Designing a nanobody against a bacterial nucleotidyl transferase domain

How does a binder cover a surface where acidic side chains, exposed backbone and greasy patches lie close together? Burying hydrocarbon is favorable, but every polar group stripped of water needs a new partner. This is the problem posed by our target, a bacterial polymerase nucleotidyl transferase domain-containing protein.

Target sequence: MVERIKLTELLKEFRTGLETVYGSQLKGLYLFGSYARGEQDEESDVDMLVVVNDFESYYAEIHRTGQLMSDLSLKYSVTLCEVFIKEADWRHGDTPFLMNVRSEAIAA

Starting nanobody: QLQLVESGGGLVQAGGSMRLSCAASRNDGIRGMGWHRQAPGKQRELVAKIVGLQTKYADSVKGRFTISRDNTKNTVYLQMNSLKVEDTAVYYCAAKTILIKGYYWGQGTQVTVSS

Here is the predicted structure of the unmutated complex.
């Protein structure tokens, strides 16, 4: 579990790292899940929605950010969990998951 | 919509090894996969999980169990070495996805460790 002020630091470092990887293709970054709701416990992941312009392979994006994710997760002693989504799907998708994320997401 | 199929459980002698497998019916939008277990009369507990390139293990299994995944990322494995009687439980595969809030669960596979 990470304290609120350290959570802010984590999110800033994560955004900076993602900007290095994606540049202008990074279209948004949002905290969701238990940390966004203030309901986190010791086993909670820090759930982040990463909006990128486009990509062909979801798992390629996981590998592209793998070192960044590992470094930050170790530094802050949490499991940082990313979900990639194309900008068009974030804007227009209507799955139960996306509707839930939009209802609780906090821009980082 | 996502289905998880476990295999590989059964009876094994203490000190032995066993490998569990979990195949997901699709691999898009999976945020993480892992294994939980539930012994009779106990609460279900995390055994191991893999999220991106990160792994986490329960203290009781560290050094004995290893979680891994295949190159397609839709199948995860739990290699269990140096098994103890207290490892006896139903082992459940779990997946966290972008499709629903919460987890998808497999049906569970029994692992019985005899002395």
């Amino acid at each position: 579990m990470v304290e609120r002020i350290k959570l802010t630091e984590l999110l800033k470092e994560f955004r900076t790292g993602l900007e290095t990887v994606y540049g202008s293709q990074l279209k948004g970054l949002y905290l969701f899940g238990s940390y966004a709701r203030g309901e986190q416990d010791e086993e909670s992941d820090v759930d982040m929605l990463v909006v990128v312009n486009d990509f062909e392979s979801y798992y390629a994006e996981i590998h592209r950010t793998g070192q960044l994710m590992s470094d930050l997760s170790l530094k802050y002693s949490v499991t940082l969990c990313e979900v990639f989504i194309k900008e068009a799907d974030w804007r227009h998708g209507d799955t139960p998951f996306l509707m839930n994320v939009r209802s609780e997401a906090i821009a980082a | 919509q996502l289905q998880l199929v476990e295999s590989g459980g059964g009876l094994v002698q203490a000190g032995g090894s066993m490998r569990l497998s979990c195949a997901a019916s699709r691999n898009d939008g999976i945020r993480g996969m892992g294994w939980h277990r539930q012994a009779p009369g106990k609460q279900r507990e995390l055994v191991a999980k893999i999220v991106g390139l990160q792994t986490k293990y329960a203290d009781s299994v560290k050094g004995r169990f290893t979680i891994s995944r295949d190159n397609t990322k839709n199948t995860v494995y739990l290699q269990m070495n140096s098994l103890k009687v207290e490892d006896t439980a139903v082992y459940y595969c779990a997946a966290k996805t972008i499709l629903i809030k919460g987890y998808y669960w497999g049906q569970g596979t029994q692992v019985t460790v005899s002395s």

Numbering runs sequentially along each chain and follows no antibody scheme. Every structure and binding effect here is a model prediction, with no experiment behind it.

At the start, binder K49, K56 and K96 form salt bridges with an acidic stretch comprising target E43, D45 and D47. Binder R31 and V51 rest on a target strand, L53 on a helix, and I98 against target V83 and F97. All edits are to the binder, each made on the best design so far, the incumbent.

Does Q54→F + T97→D improve complementarity with the target? Prediction: no, binding worsens. Binder Q54 hydrogen-bonds to target S73 and the backbone of L80, which a phenylalanine side chain cannot do, while T97 only grazes target F97. The new design cannot be placed reliably, so blaming the lost bonds is an inference.

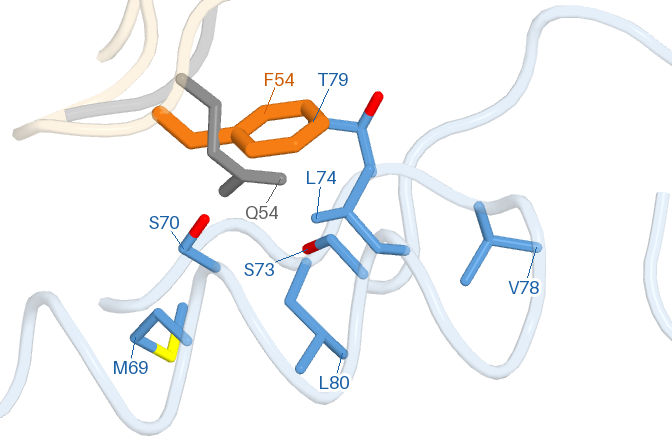
Q54→F near target S73, T79 and L80, with the old side chain gray, the new one orange and target residues blue. Only one of the repeated predictions is pictured each time, with dashes for its possible hydrogen bonds; the description keeps to bonds found in a majority of the models.

Is Q54→M + I30→V + I100→V + K101→H worth synthesizing for tighter binding? Prediction: no, it probably binds far worse. Methionine also lacks the amide of Q54, and histidine replaces a lysine lying against target N100. The two isoleucines make only glancing contact. With no trustworthy structure, we cannot divide the damage among the edits.

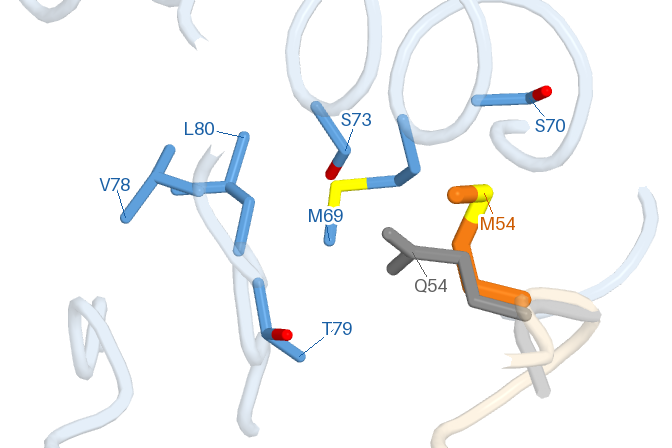
Q54→M beside target S73, T79 and L80.

Does R31→K + I100→S show enhanced affinity over the incumbent? Prediction: no, diminished. Binder R31 pairs with target D47 and lies against F32, C81 and V83. Lysine keeps the charge but lacks arginine's flat end, so shape may matter here, although the binding mode is uncertain and serine could share the blame.

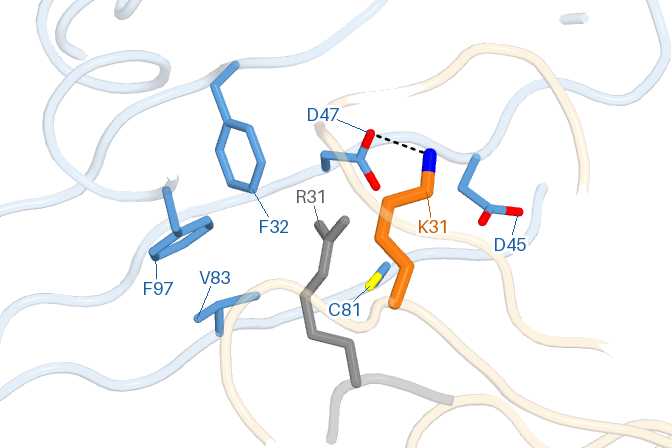
R31→K among target F32, D47, C81 and V83.

Does G29→R + V51→Y make a better fit at the interface? Prediction: no, binding worsens. Binder G29 has no steady partner, while V51 sits on target T79 and C81. Tyrosine may be too bulky for that spot, but no dependable model confirms it.

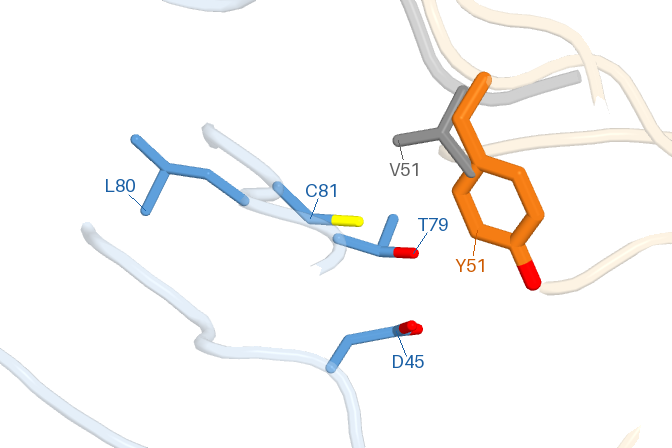
V51→Y near target D45, T79 and C81.

Would R31→Y + I98→M be worth making for tighter binding? Prediction: yes, likely worth it. Binder Y31 keeps contact with target C81 and V83, giving up F32 and the salt bridge to D47. Binder M98 covers target V83 and F97 as isoleucine did, and K49 gains a hydrogen bond to the backbone of target E43. A ring and a flexible nonpolar chain plausibly suit this greasy patch. Both edits carry forward in the new incumbent.

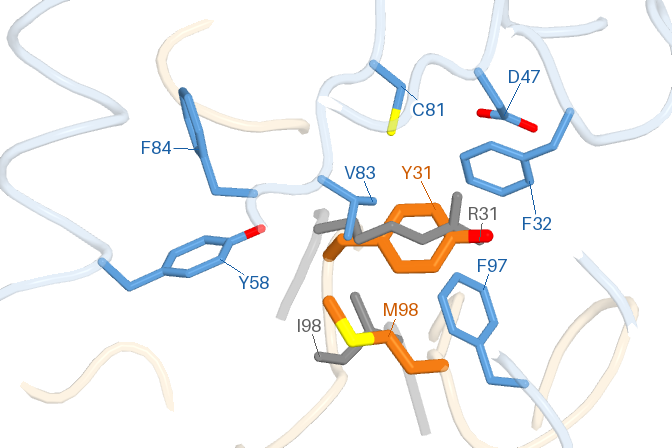
R31→Y + I98→M against target C81, V83 and F97.

Does Y31→K + M98→I raise affinity above this incumbent? Prediction: no, it is greatly diminished. Both residues facing target V83 change, and the complex becomes uncertain. The likely costs are a charge where the ring sat and a stiffer, branched chain in place of methionine.

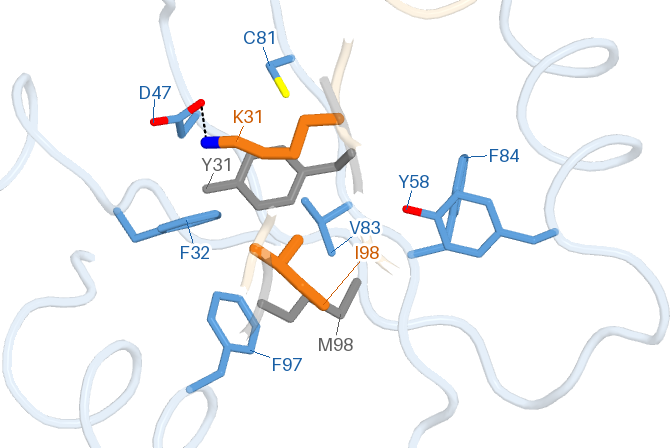
Y31→K + M98→I beside target C81, V83 and F97.

Does K49→G + G52→K + L53→M + L99→D improve complementarity? Prediction: no, binding worsens sharply. Glycine cannot make K49's salt bridge to target D45. The other edits alter the surface facing target I62 and H63 and put an acid near target P96 and F97. Any of these could hurt, and no clear arrangement emerges.

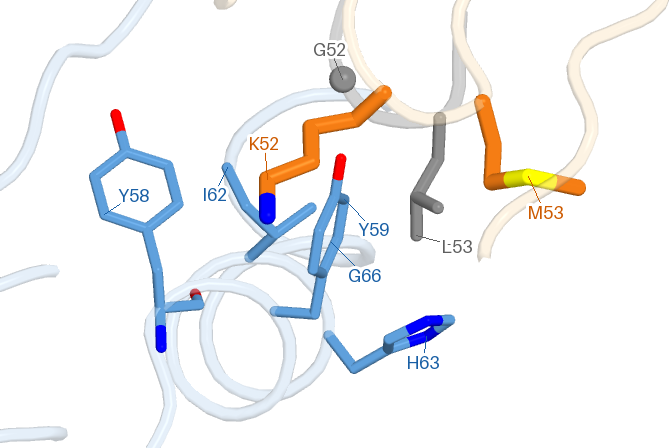
L53→M + G52→K, laid onto the incumbent's pose, near target I62, H63 and G66.

Is V51→Q + K101→S worth synthesizing? Prediction: yes, it likely binds more tightly. Binder Q51 keeps valine's contact with target C81 and adds a hydrogen bond to D45, while S101 still meets target N100. Binder K56 and M98 gain hydrogen bonds to target E43 and T95, respectively, as K49 lets go of target E43 and T79. Glutamine may suit this border between strand and acidic loop, though the edits are not separated. This design becomes the incumbent.

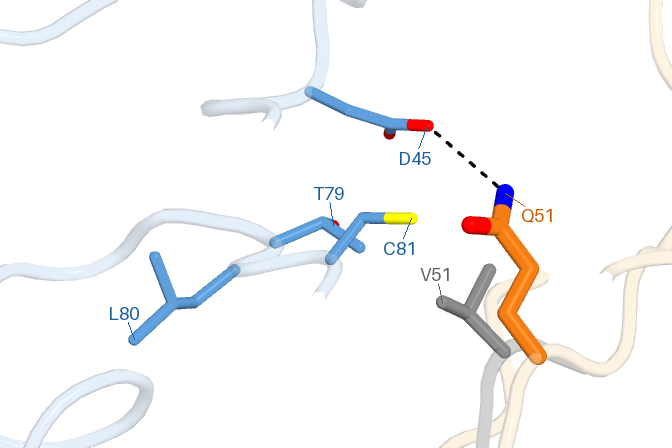
V51→Q near target D45, T79 and C81.

Does I30→Q + L53→V + K56→R + T97→N enhance affinity? Prediction: no, it falls a long way. Binder I30 and T97 hardly engage the target, but L53 lies on target I62 and H63, and K56 grips target E43. Valine may fall short and arginine may fit differently, but without a credible complex these remain guesses.

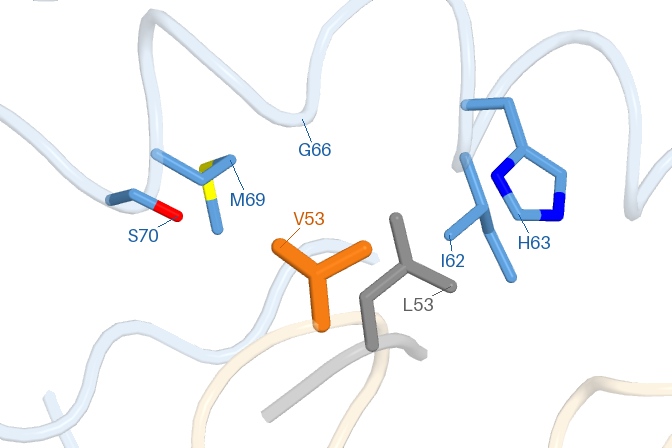
L53→V facing target I62, H63 and G66.

Does Y31→F + L53→K match the target better? Prediction: no, binding worsens. The ring keeps target V83 and F97 while trading C81 for Y58. Binder K53 touches target H63 but loses I62, and M98 exchanges target Y58 and V83 for I85. Poorer nonpolar packing is a reasonable explanation.

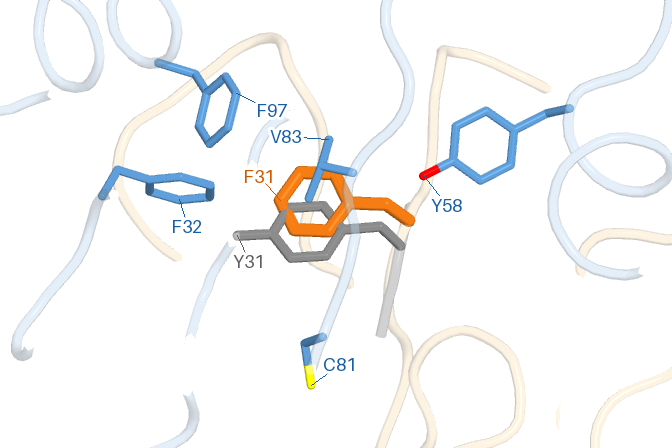
Y31→F among target Y58, C81, V83 and F97.

Should we make Y31→F + L53→N + L99→A + S101→A for tighter binding? Prediction: probably not; binding looks unchanged. Binder F31 holds target V83 and F97, N53 hydrogen-bonds to the backbone of target I62, A99 stays peripheral, and A101 shifts to target P96. Binder K56 loses its salt bridge to target E43. Gains and losses appear to cancel, and the incumbent stays.

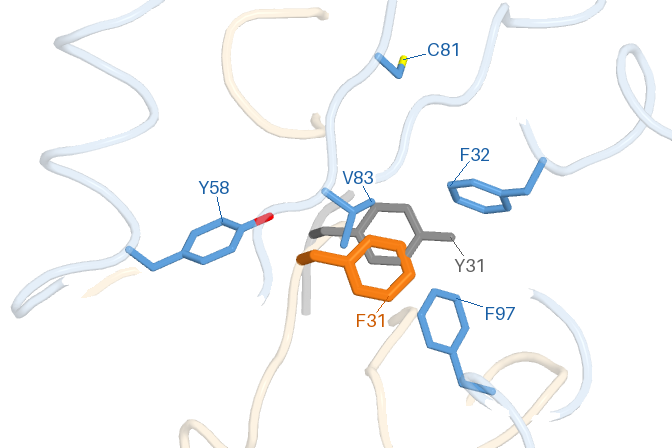
Y31→F beside target F32, V83 and F97.

Does Y31→R + T97→D + M98→I + L99→F bind more tightly than the incumbent? Prediction: no, far more weakly. The design restores the starting residues at 31 and 98, which face target V83 and F97, and adds an acid and a ring at that patch's edge. Its placement is unresolved, but the result fits a preference for the aromatic and methionine pair.

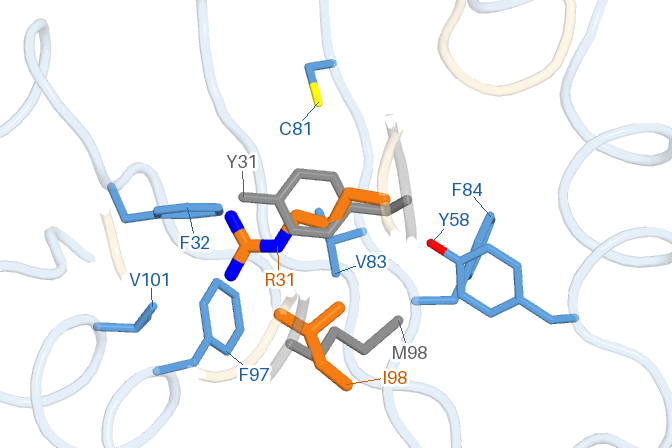
Y31→R + M98→I, laid onto the incumbent's pose, near target Y58, V83 and F97.

Does Y31→F + K49→V + G52→K + S101→N improve the interface? Prediction: no, binding worsens greatly. Valine cannot replace K49's charge beside target D45, and lysine adds bulk where G52 skims target I62. No firm structure emerges. An earlier design that removes K49 and adds K52 fares as badly, so both edits are suspect.

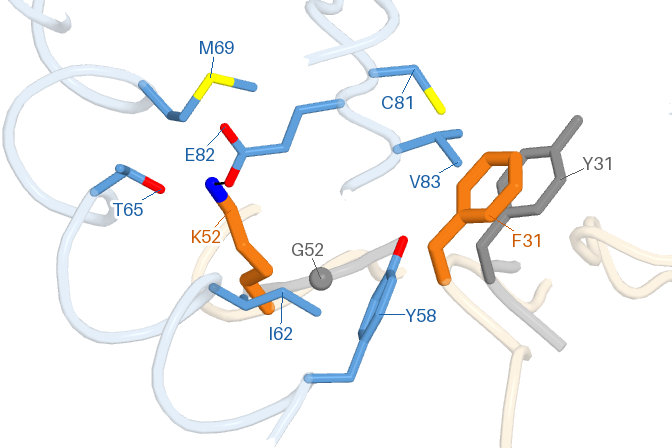
Y31→F + G52→K near target Y58, I62, C81 and V83.

Is G32→Y + S101→K worth synthesizing for a tighter hold? Prediction: probably not; binding looks about the same. Binder Y32, like glycine, finds no steady partner. Binder K101 adds a hydrogen bond to target N100, and Q51 gains one to the backbone of target E82. Such bonds may only repay the cost of displacing water, and neither edit is kept.

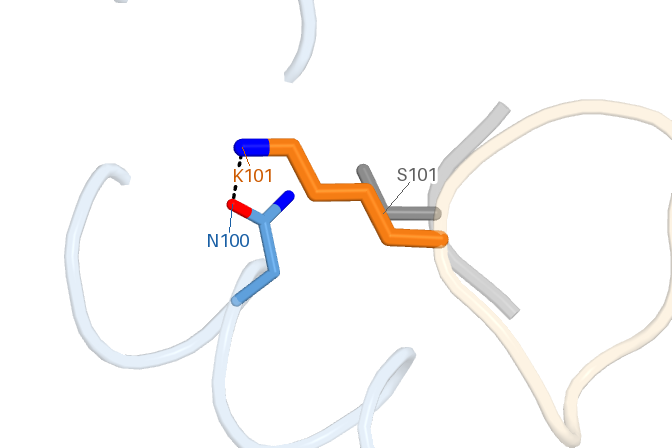
S101→K beside target N100.

Does L53→H + K96→E + I100→L + S101→D show enhanced affinity? Prediction: no, it is much diminished. Binder K96 pairs with target D45, so glutamate would turn attraction into repulsion. That is the readiest explanation, but the geometry is in doubt, and the residues facing target I62, H63 and N100 change too.

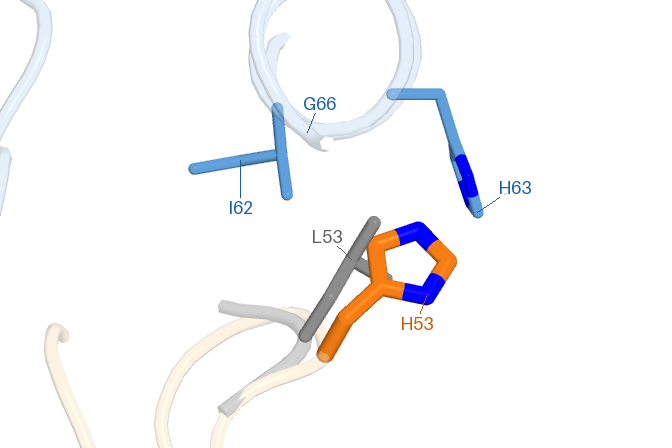
L53→H, laid onto the incumbent's pose, near target I62, H63 and G66.

Does Y31→K + G32→S + Q51→I + I100→S improve complementarity? Prediction: no, binding is far worse. The ring covering target C81, V83 and F97 disappears, as does the amide bonded to target D45. There is no reliable complex to inspect. Every design with K31 has lost ground, though always with other edits alongside.

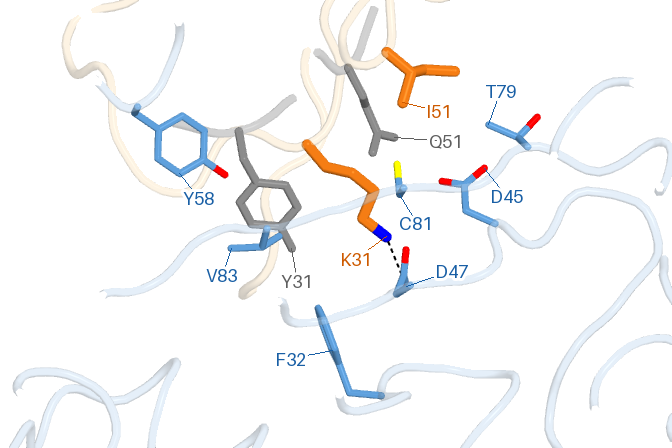
Y31→K + Q51→I among target D45, C81 and V83.

Would G29→I + Y31→F + G32→Y + S101→N repay synthesis? Prediction: yes, tighter binding is likely. Binder I29 reaches target Y58, where glycine offered nothing, and M98 moves from target Y58 to I85. Binder F31 keeps target V83 and F97, N101 keeps target N100, Q51 bonds to the backbone of target E82, and Y32 has no lasting contact. The added nonpolar contact at 29 is a tempting explanation, but no design isolates it. All four edits enter the incumbent.

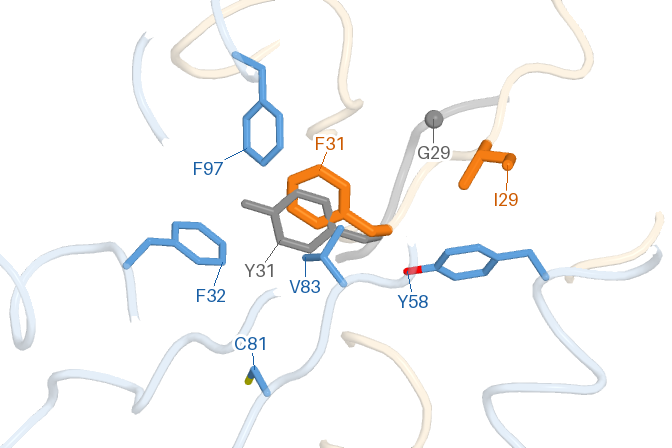
Y31→F + G29→I against target Y58, V83 and F97.

Does K49→H + L99→W enhance affinity over this incumbent? Prediction: no, it drops steeply. Binder W99 settles against target T95, but H49, shorter than lysine and mostly uncharged, only brushes target D45. Binder Q51 and M98 also lose target E82 and V83, respectively. The tryptophan contact apparently cannot offset the lost salt bridge, and its bulk may itself disturb the fit.

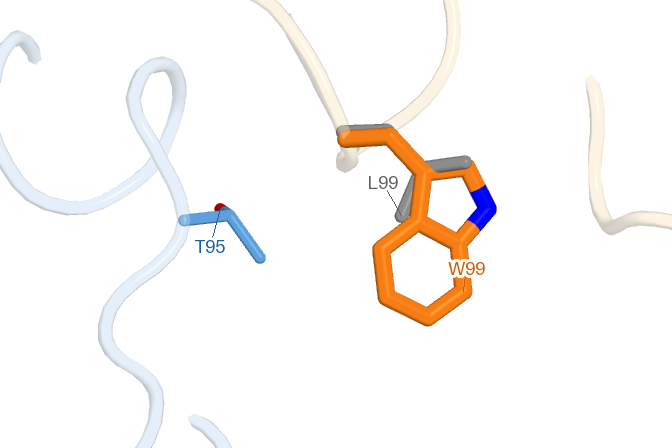
L99→W beside target T95.

Does K56→Y + M98→V fit the target more closely? Prediction: no, binding worsens. Binder K56 forms salt bridges with target E43 and D45, whereas tyrosine holds nothing steadily. Binder V98 retains target F97 and the backbone hydrogen bond to T95 but no longer reaches V83 or I85. Lost charge and lost reach probably both count.

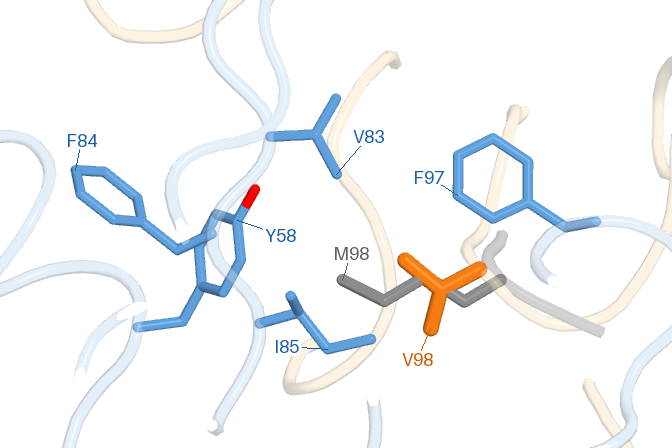
M98→V near target V83, I85 and F97.

The best design overall is therefore G29→I + R31→F + G32→Y + V51→Q + I98→M + K101→N, relative to the start. It is predicted to bind far better than the start, with a confidently modelled interface.

Final nanobody: QLQLVESGGGLVQAGGSMRLSCAASRNDIIFYMGWHRQAPGKQRELVAKIQGLQTKYADSVKGRFTISRDNTKNTVYLQMNSLKVEDTAVYYCAAKTMLINGYYWGQGTQVTVSS

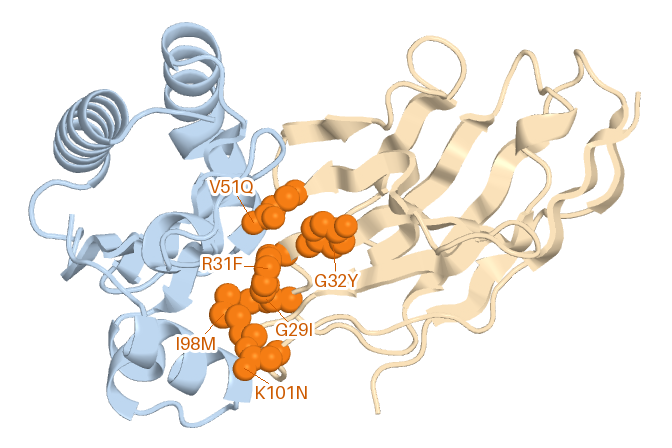
The whole final complex, with the target pale blue, the binder pale orange and side chains that differ from the start as orange spheres.

What, then, does this target want? Over target Y58, V83, I85 and F97, the predictions favor nonpolar coverage: an aromatic ring at binder position 31 and a long, flexible methionine at 98, accompanied by isoleucine at 29. Opposite the acidic loop holding target E43 and D45, they favor keeping binder lysines 49, 56 and probably 96.

Along the target strand, they favor binder glutamines at 51 and 54, whose amides can bond to exposed backbone. Binder L53 suits the helix at target I62 and H63, although asparagine is tolerated in one combination, and framework R69 and N71 meet target Y59. Binder position 101 accepts several side chains, and 32 makes no steady contact.

The predictions disfavor designs that remove those lysines, put a positive charge at 31, place a branched residue at 98, make 54 nonpolar, or add acids to the binder's CDR3 loop at 96 to 101. Because the edits always come in groups, each preference is an inference from combinations.